The target was an Arcadin 1 domain-containing protein from Ignicoccus.

Target sequence: MEETKKVTVFEGEARIGLMKVPTLTITLEPEDFESPLSFQMALSKLMDELTKAFENPPESKYFAEVKFRDHLNRPVFVAVDLGKSIPPFSKNKVKARIVVEIYEEE

Starting minibinder sequence: SLFRKDIIGTVKKGERGKLFDLLRREVRAAARERERLRRALGDDNLTITITVTLIRPDTDDEDAEVSFFITIEINN

A model of the two together, with the target as the first chain:
Amino acid sequence: MEETKKVTVFEGEARIGLMKVPTLTITLEPEDFESPLSFQMALSKLMDELTKAFENPPESKYFAEVKFRDHLNRPVFVAVDLGKSIPPFSKNKVKARIVVEIYEEE
Amino acid sequence: SLFRKDIIGTVKKGERGKLFDLLRREVRAAARERERLRRALGDDNLTITITVTLIRPDTDDEDAEVSFFITIEINN
Repeated sequence: MEETKKVTVFEGEARIGLMKVPTLTITLEPEDFESPLSFQMALSKLMDELTKAFENPPESKYFAEVKFRDHLNRPVFVAVDLGKSIPPFSKNKVKARIVVEIYEEE
Repeated sequence: SLFRKDIIGTVKKGERGKLFDLLRREVRAAARERERLRRALGDDNLTITITVTLIRPDTDDEDAEVSFFITIEINN
């Protein structure tokens, strides 16, 4: 009953504005390491995906890039989707607070 | 995973080639580590997974900072 909810708070600097946040993932399989040619082809494919992330990124949305340290003092950043509109802030560097509340239903 | 490296940084939009060079160097290093692990463990089935996330301001400014987060993992 009493341990069914956890609240964690992080505070830090944030950069806000219209941003594009692409993610790419490539897995190199064992056959990609069988020869120098196979590896070079796999590496070239990875570079092509990175090029696509720069040239054909997803639609821009308002994001907050929040930089903070976790409870183990490790540097972390998070991009938080703020949607299609935000209030007119006077500058793009602000403070942010991230609240994570984990709970079970009922 | 048998090996994990996280790389966090920024690059100017007009200098994206530095990110490409960094990623190439790090993947080549991971391939060398994979070979060491393959020999040490006798396991030919190791994979390398690379994830890259970019945070790019929507601007024409070539001096704008693009943040990146790279994860490289070796798994069996």

All structures here were computer models of the complex, and all binding outcomes were predicted from them rather than measured.

## Mutant 1: F20Y+L46A+S67G+F68H

The first mutant carried F20Y+L46A+S67G+F68H, and the predicted verdict was neutral for binding. On the binder's first helix, Phe20 had rested against target Met47, Leu50, Thr51 and Phe54. Tyrosine kept most of that packing and hydrogen-bonded to Thr51. On the binder's third strand, Gly67 gave up serine's hydrogen bonds to target Arg15 and Glu65, while binder positions 46 and 68 had only grazed the target. Gains and losses may have cancelled. The starting design remained the reference, the best design so far and the base for the next mutant.

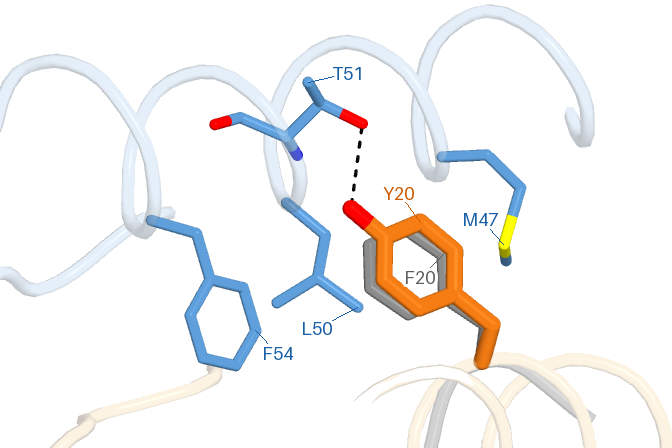
F20Y, with the old side chain in gray, the new one in orange, and target Met47, Leu50, Thr51 and Phe54 in blue. Only one of the repeated predictions is pictured each time, with dashes for its possible hydrogen bonds; only those that persist from model to model count as bonds in the text.

## Mutant 2: R24E

Following R24E, the complex was predicted to be about equally stable. Arg24, on the binder's first helix, had lain against target Leu43 and Met47, and the shorter glutamate reached only Leu43. Both partners were nonpolar, which may explain why reversing the charge mattered little. The mutation was not kept.

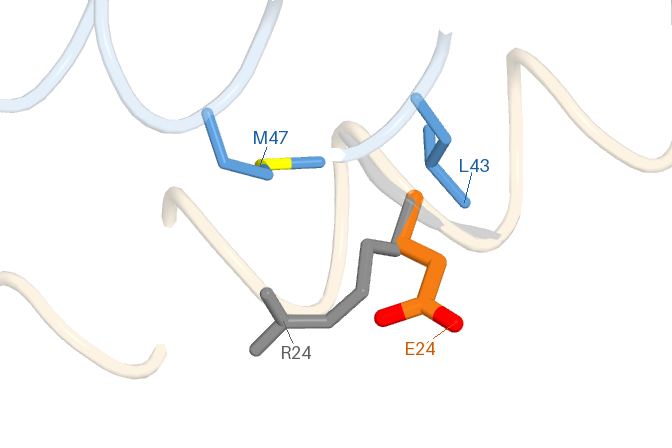
R24E beside target Leu43 and Met47.

## Mutant 3: L54M

Relative to the reference, L54M neither raised nor lowered the predicted affinity. On the binder's second strand, Leu54 had made a backbone hydrogen bond to target Pro22 and touched both Pro22 and Phe54. Methionine kept these and also reached target Leu50 and Ala53, but binder Ile50 lost contact with target Leu46. The longer reach brought no net benefit, and the reference stood.

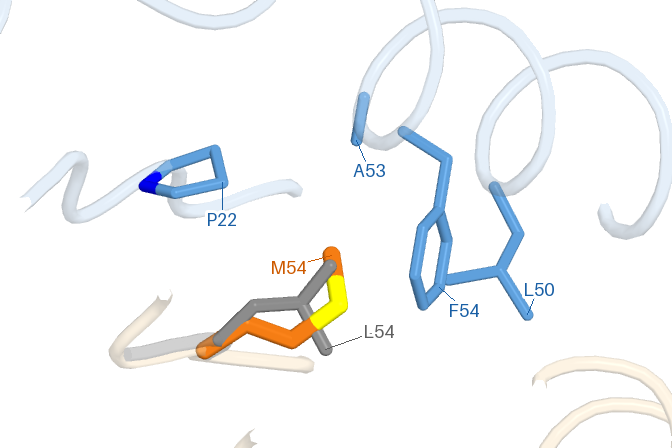
L54M among target Pro22, Leu50, Ala53 and Phe54.

## Mutant 4: R56I

Put simply, R56I was predicted to make the binder stick more tightly. Near the end of the binder's second strand, Arg56 had leaned on target Lys20 and Phe54 and hydrogen-bonded to the backbone of Ala53 and Phe54. Isoleucine gave up those side-chain bonds, kept the backbone pairing with Lys20, and settled against target Pro22 and Phe54. Binder Ile55 also gained contact with target Met19.

A compact, beta-branched side chain, which favors strands, probably suited this nonpolar patch better than a flexible, charged one. This mutant became the reference.

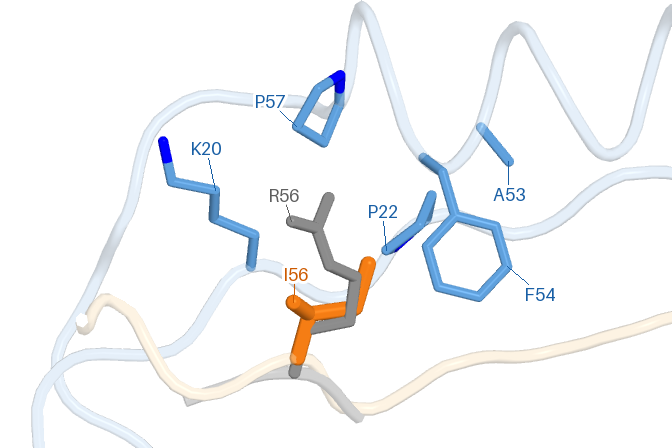
R56I with target Lys20, Pro22, Ala53 and Phe54.

## Mutant 5: V52I+T53I+E62L+F69Y

With V52I+T53I+E62L+F69Y, the binder's computed hold on the target was tighter. On its second strand, Ile52 kept valine's contacts with target Leu24, and Ile53 traded a hydrogen bond to target Thr23 for packing against Thr23 and Phe77. On its third strand, Tyr69 stayed against target Phe77 and added a hydrogen bond to target Glu65. Binder loop position 62 made no lasting contact before or after.

A few contacts disappeared, including that of binder Ile50 with target Leu46. Positions 53 and 69 offered plausible explanations for the gain, but no mutation was tested alone. All four were carried into the new reference.

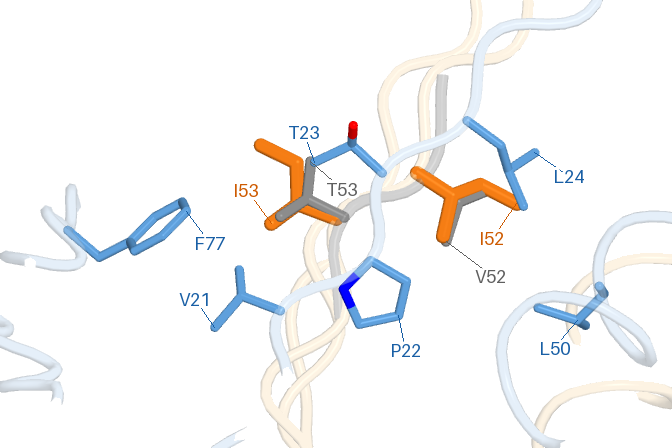
V52I+T53I near target Thr23, Leu24, Leu50 and Phe77.

## Mutant 6: F20Y

F20Y returned on its own, and the modelled verdict was neutral for binding. The binder's ring again lay against target Met47, Leu50 and Phe54, with new hydrogen bonding to target Thr51. A hydroxyl must shed water to bond at an interface, a cost that may have offset the benefit. The reference kept Phe20.

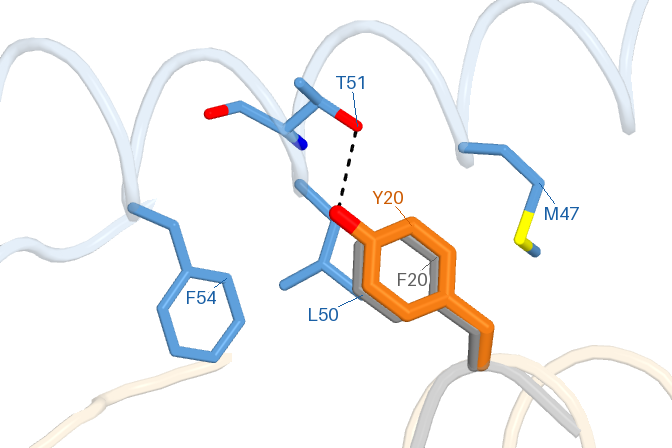
F20Y against target Met47, Leu50, Thr51 and Phe54.

## Mutant 7: L19R+I50W+T51E+Y69M

Following L19R+I50W+T51E+Y69M, the modelled complex was less stable. On the binder's first helix, Leu19 had touched target Leu50 and Phe54, but arginine retained only Phe54. Binder Met69 stayed against target Phe77 without tyrosine's hydrogen bond to target Glu65. On the binder's second strand, Trp50 reached target Leu46, while position 51 remained peripheral. A charge beside a hydrophobic patch and the missing hydrogen bond were both plausible causes. The set was discarded.

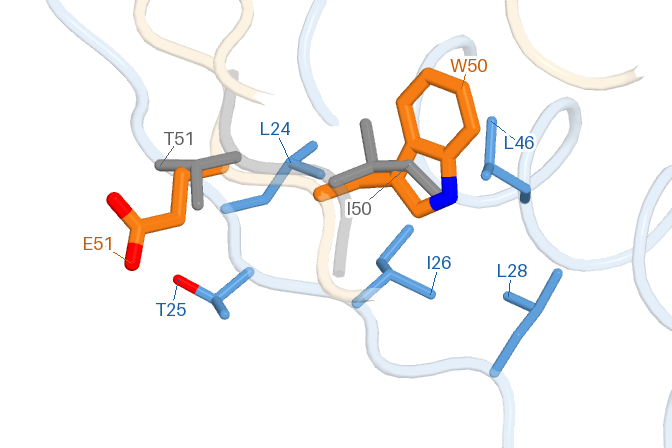
I50W+T51E near target Leu24, Thr25, Ile26, Leu28 and Leu46.

## Mutant 8: I8A+A31V+I50S+I53V

Compared with the reference, I8A+A31V+I50S+I53V left the predicted affinity about level. Binder Ser50 kept the backbone hydrogen bond to target Ile26, a bond that needs no particular side chain. Binder Val31 touched target Phe33 and Phe39 as alanine had, and binder Ile8 had little contact to lose. Binder Val53 held on to target Thr23 but no longer reached Phe77, a loss tolerated in this combination. None of the mutations was kept.

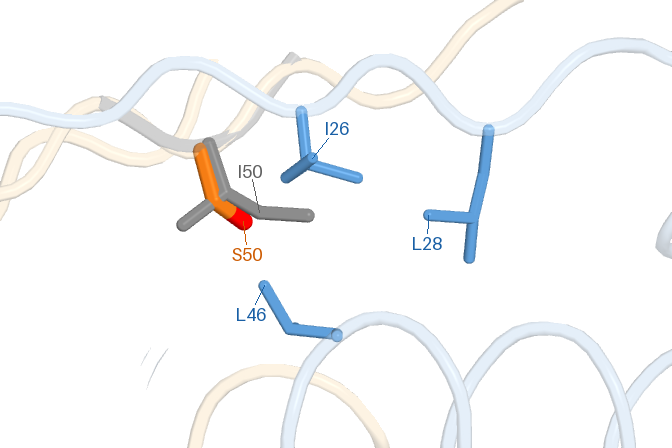
I50S with target Ile26, Leu28 and Leu46.

## Mutant 9: L54V

In short, the L54V binder was expected to stick much as before. Valine preserved leucine's backbone bond to target Pro22 and its packing with Pro22 and Phe54. Together with L54M, this suggested that the site accepted aliphatic side chains of several sizes. The reference retained Leu54.

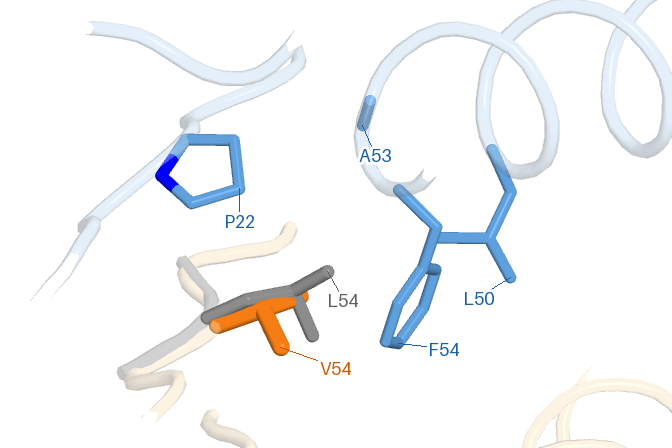
L54V beside target Pro22, Leu50, Ala53 and Phe54.

## Mutant 10: T49Y

T49Y made the predicted hold neither tighter nor looser. On the binder's second strand, Thr49 had hydrogen-bonded to target Thr27, whereas tyrosine lay against it. Nearby, binder Thr47 lost its contacts with target Thr27 and Glu29. The ring appeared to exchange one modest set of interactions for another, and it was not adopted.

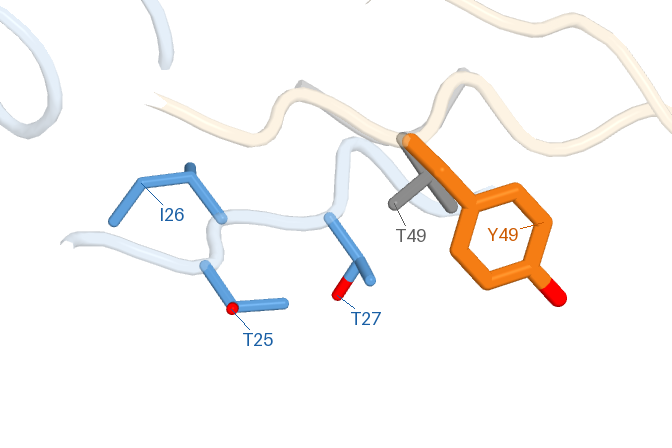
T49Y alongside target Thr25, Ile26 and Thr27.

## Mutant 11: I52Y

For I52Y, the computed verdict was neutral for binding. Binder Ile52 had paired with and rested against target Leu24. Tyrosine also reached target Thr23, Leu50 and Ala53 and hydrogen-bonded to the backbone of Glu49. However, binder Phe20 lost contact with target Met47, so fitting the larger ring may have cost packing elsewhere. The reference was unchanged.

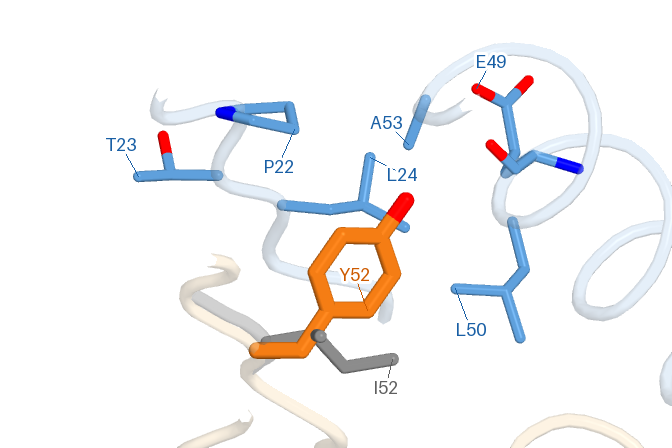
I52Y among target Thr23, Leu24, Glu49, Leu50 and Ala53.

## Mutant 12: D58L

After D58L, the complex was predicted to be less stable. In the loop following the binder's second strand, Asp58 had hydrogen-bonded to target Ser60 and paired with the backbone of target Leu18. Leucine kept the pairing and touched target Met19, but lost Ser60 entirely. Farther away, binder Tyr69 lost its bond to target Glu65.

This single mutation suggested that a small hydrogen-bond acceptor was worth more here than added nonpolar surface. The reference kept Asp58.

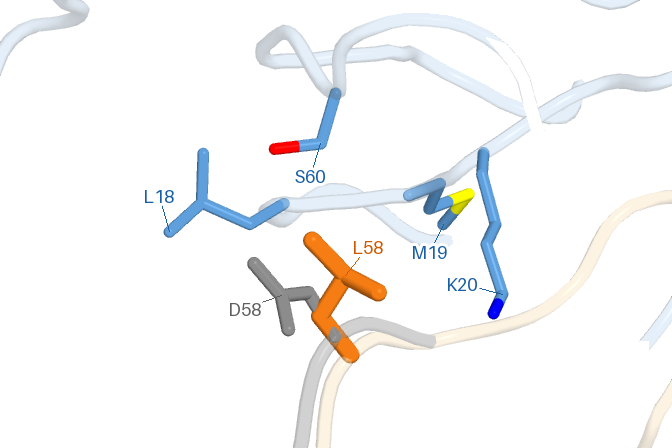
D58L with target Leu18, Met19, Lys20 and Ser60.

## Mutant 13: L19K+A31S+T47V+I55R

Relative to the reference, L19K+A31S+T47V+I55R sharply lowered the predicted affinity. Binder Lys19 lost leucine's contacts with target Leu50 and Phe54. On the binder's second strand, Arg55 formed a salt bridge with target Glu65, but neither it nor binder Ile53 still touched target Phe77. Binder Ser31 and Val47 preserved their predecessors' contacts.

Replacing two hydrophobic interface residues with charged ones was the likeliest cause, although their shares could not be separated. The mutant was dropped.

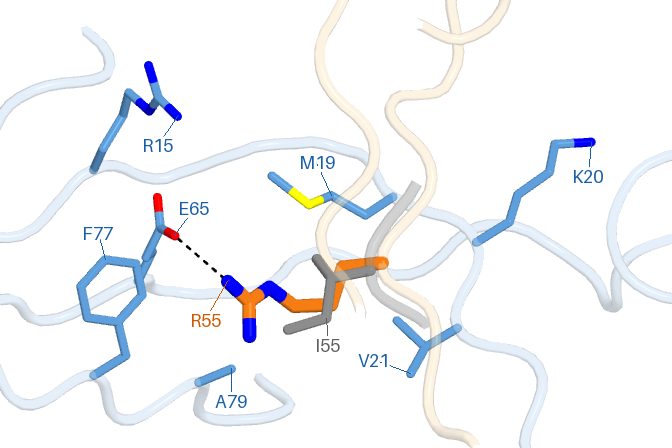
I55R among target Met19, Val21, Glu65, Phe77 and Ala79.

## Mutant 14: I8S+L19I+P57L+Y69L

Put simply, I8S+L19I+P57L+Y69L was predicted to make the binder stick less tightly. Binder Ile19, though still hydrophobic, only brushed target Leu50 and Phe54, hinting that leucine's shape mattered too. Binder Leu69 could not hydrogen-bond to target Glu65, and binder Arg16 lost its salt bridge with target Glu55. New contacts from binder Ser8 to the backbone of target Pro75, and from binder Leu57 to target Met19, did not make up the difference. The reference stood.

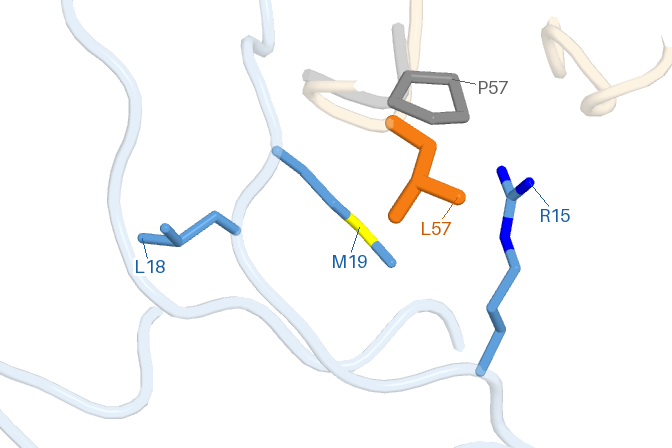
P57L near target Arg15, Leu18 and Met19.

## Mutant 15: L46S+I48A+I50V+T51Y

With L46S+I48A+I50V+T51Y, the modelled hold on the target was about the same. Although smaller than the isoleucines they replaced, binder Ala48 and Val50 kept their backbone bonds to target Leu28 and Ile26, and Ala48 still touched target Phe33. Binder Tyr51 gained packing against target Thr25, while loop position 46 stayed marginal. This end of the strand seemed to rely mainly on its backbone. The set was not carried forward.

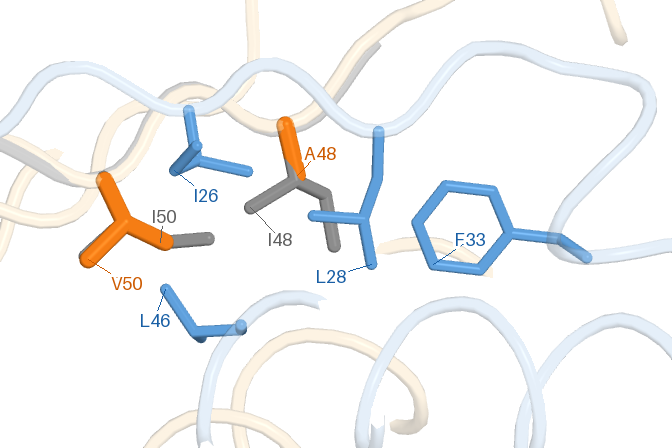
I48A+I50V with target Ile26, Leu28, Phe33 and Leu46.

## Mutant 16: I50M

The I50M mutant was predicted to be neutral for binding. Methionine kept the backbone bond to target Ile26 and added side-chain contacts with target Ile26, Leu28 and Leu46. The extra packing did not explain the flat result, though ordering a flexible side chain may have carried a cost. The reference kept Ile50.

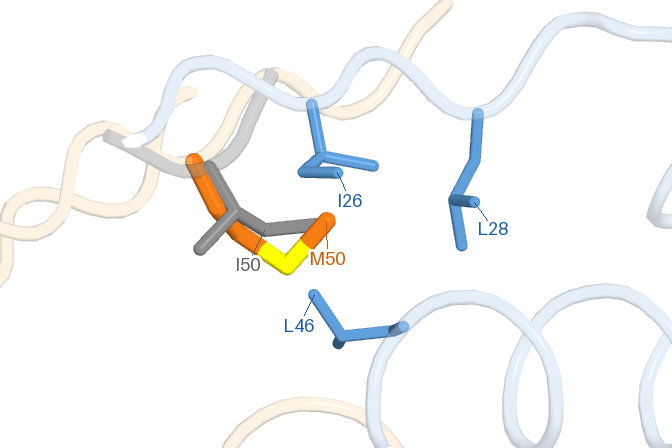
I50M beside target Ile26, Leu28 and Leu46.

## Mutant 17: T51S

Following T51S, the computed complex was about as stable as before. Binder Thr51 had only skimmed target Leu24 and Thr25, and serine did likewise, so the missing methyl group probably had little role. A salt bridge appeared between binder Asp58 and target Lys20 without evident benefit. The mutation was set aside.

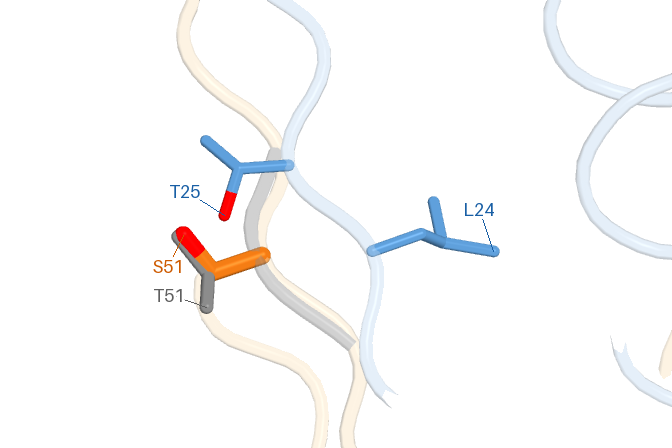
T51S next to target Leu24 and Thr25.

## Mutant 18: S67D

Against the reference, S67D neither raised nor lowered the expected affinity. On the binder's third strand, Ser67 had hydrogen-bonded to target Arg15 and Glu65. Aspartate formed salt bridges with target Arg15 and Lys67 but also sat close to the negative charge of target Glu65. Attraction and repulsion may have balanced on this mixed surface, and serine stayed.

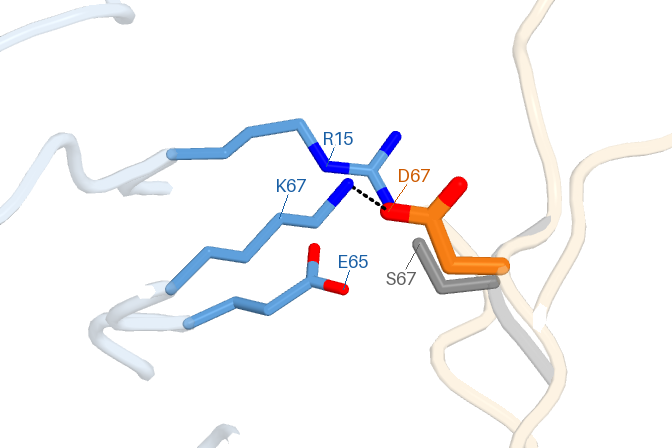
S67D among target Arg15, Glu65 and Lys67.

## Mutant 19: T49D

In plain terms, T49D was predicted to leave the binder sticking as before. Aspartate preserved threonine's hydrogen bond to target Thr27, although binder Thr47 and Ile53 lost some packing. As with tyrosine, position 49 appeared tolerant of quite different chemistry. The reference did not change.

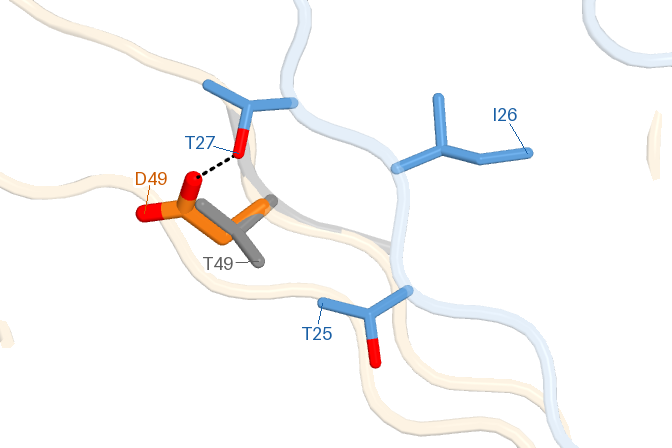
T49D alongside target Thr25, Ile26 and Thr27.

## The resulting design

The best design was mutant 5, which carried V52I+T53I+R56I+E62L+F69Y relative to the start. It was predicted to bind far better than the starting design, and its interface was modelled with confidence.

Final sequence: SLFRKDIIGTVKKGERGKLFDLLRREVRAAARERERLRRALGDDNLTITITIILIIPDTDDLDAEVSFYITIEINN

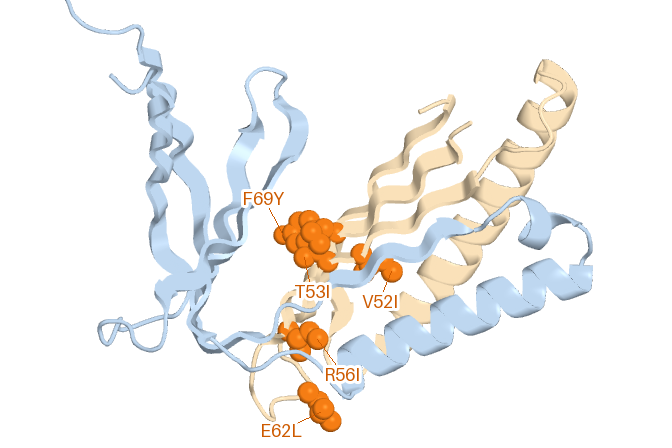
The whole final complex, with the target in pale blue, the binder in pale orange and side chains that differ from the start as orange spheres.

## What the predictions favored

The predictions favored a binder that paired its second strand and the following loop with the target backbone from Leu18 to Leu28, while laying a helix across the target's hydrophobic helical surface. Binder Leu19, Phe20, Leu23 and Val27 supplied much of that helical face. Every mutant that replaced Leu19 fared worse, though each carried other mutations too.

Along the strand, the models favored hydrophobic side chains at binder positions 52 to 56. The clearest case was isoleucine at 56, against target Pro22 and Phe54. Polar groups fitted where they had specific partners: binder Asp58 with target Ser60 and, on less direct evidence, binder Tyr69 with target Glu65.

The changes to avoid were leucine in place of Asp58 and, judging from combined mutations, charges at binder positions 19 and 55 or the loss of Tyr69. Binder positions 24, 49, 50, 51, 54 and 67 each tolerated at least one substitution without gain, and extra contacts alone were often not enough. Overall, the predictions favored intact backbone pairing, well-fitted nonpolar side chains over target Pro22, Leu50, Phe54 and Phe77, and preserved hydrogen bonds to target Ser60 and Glu65.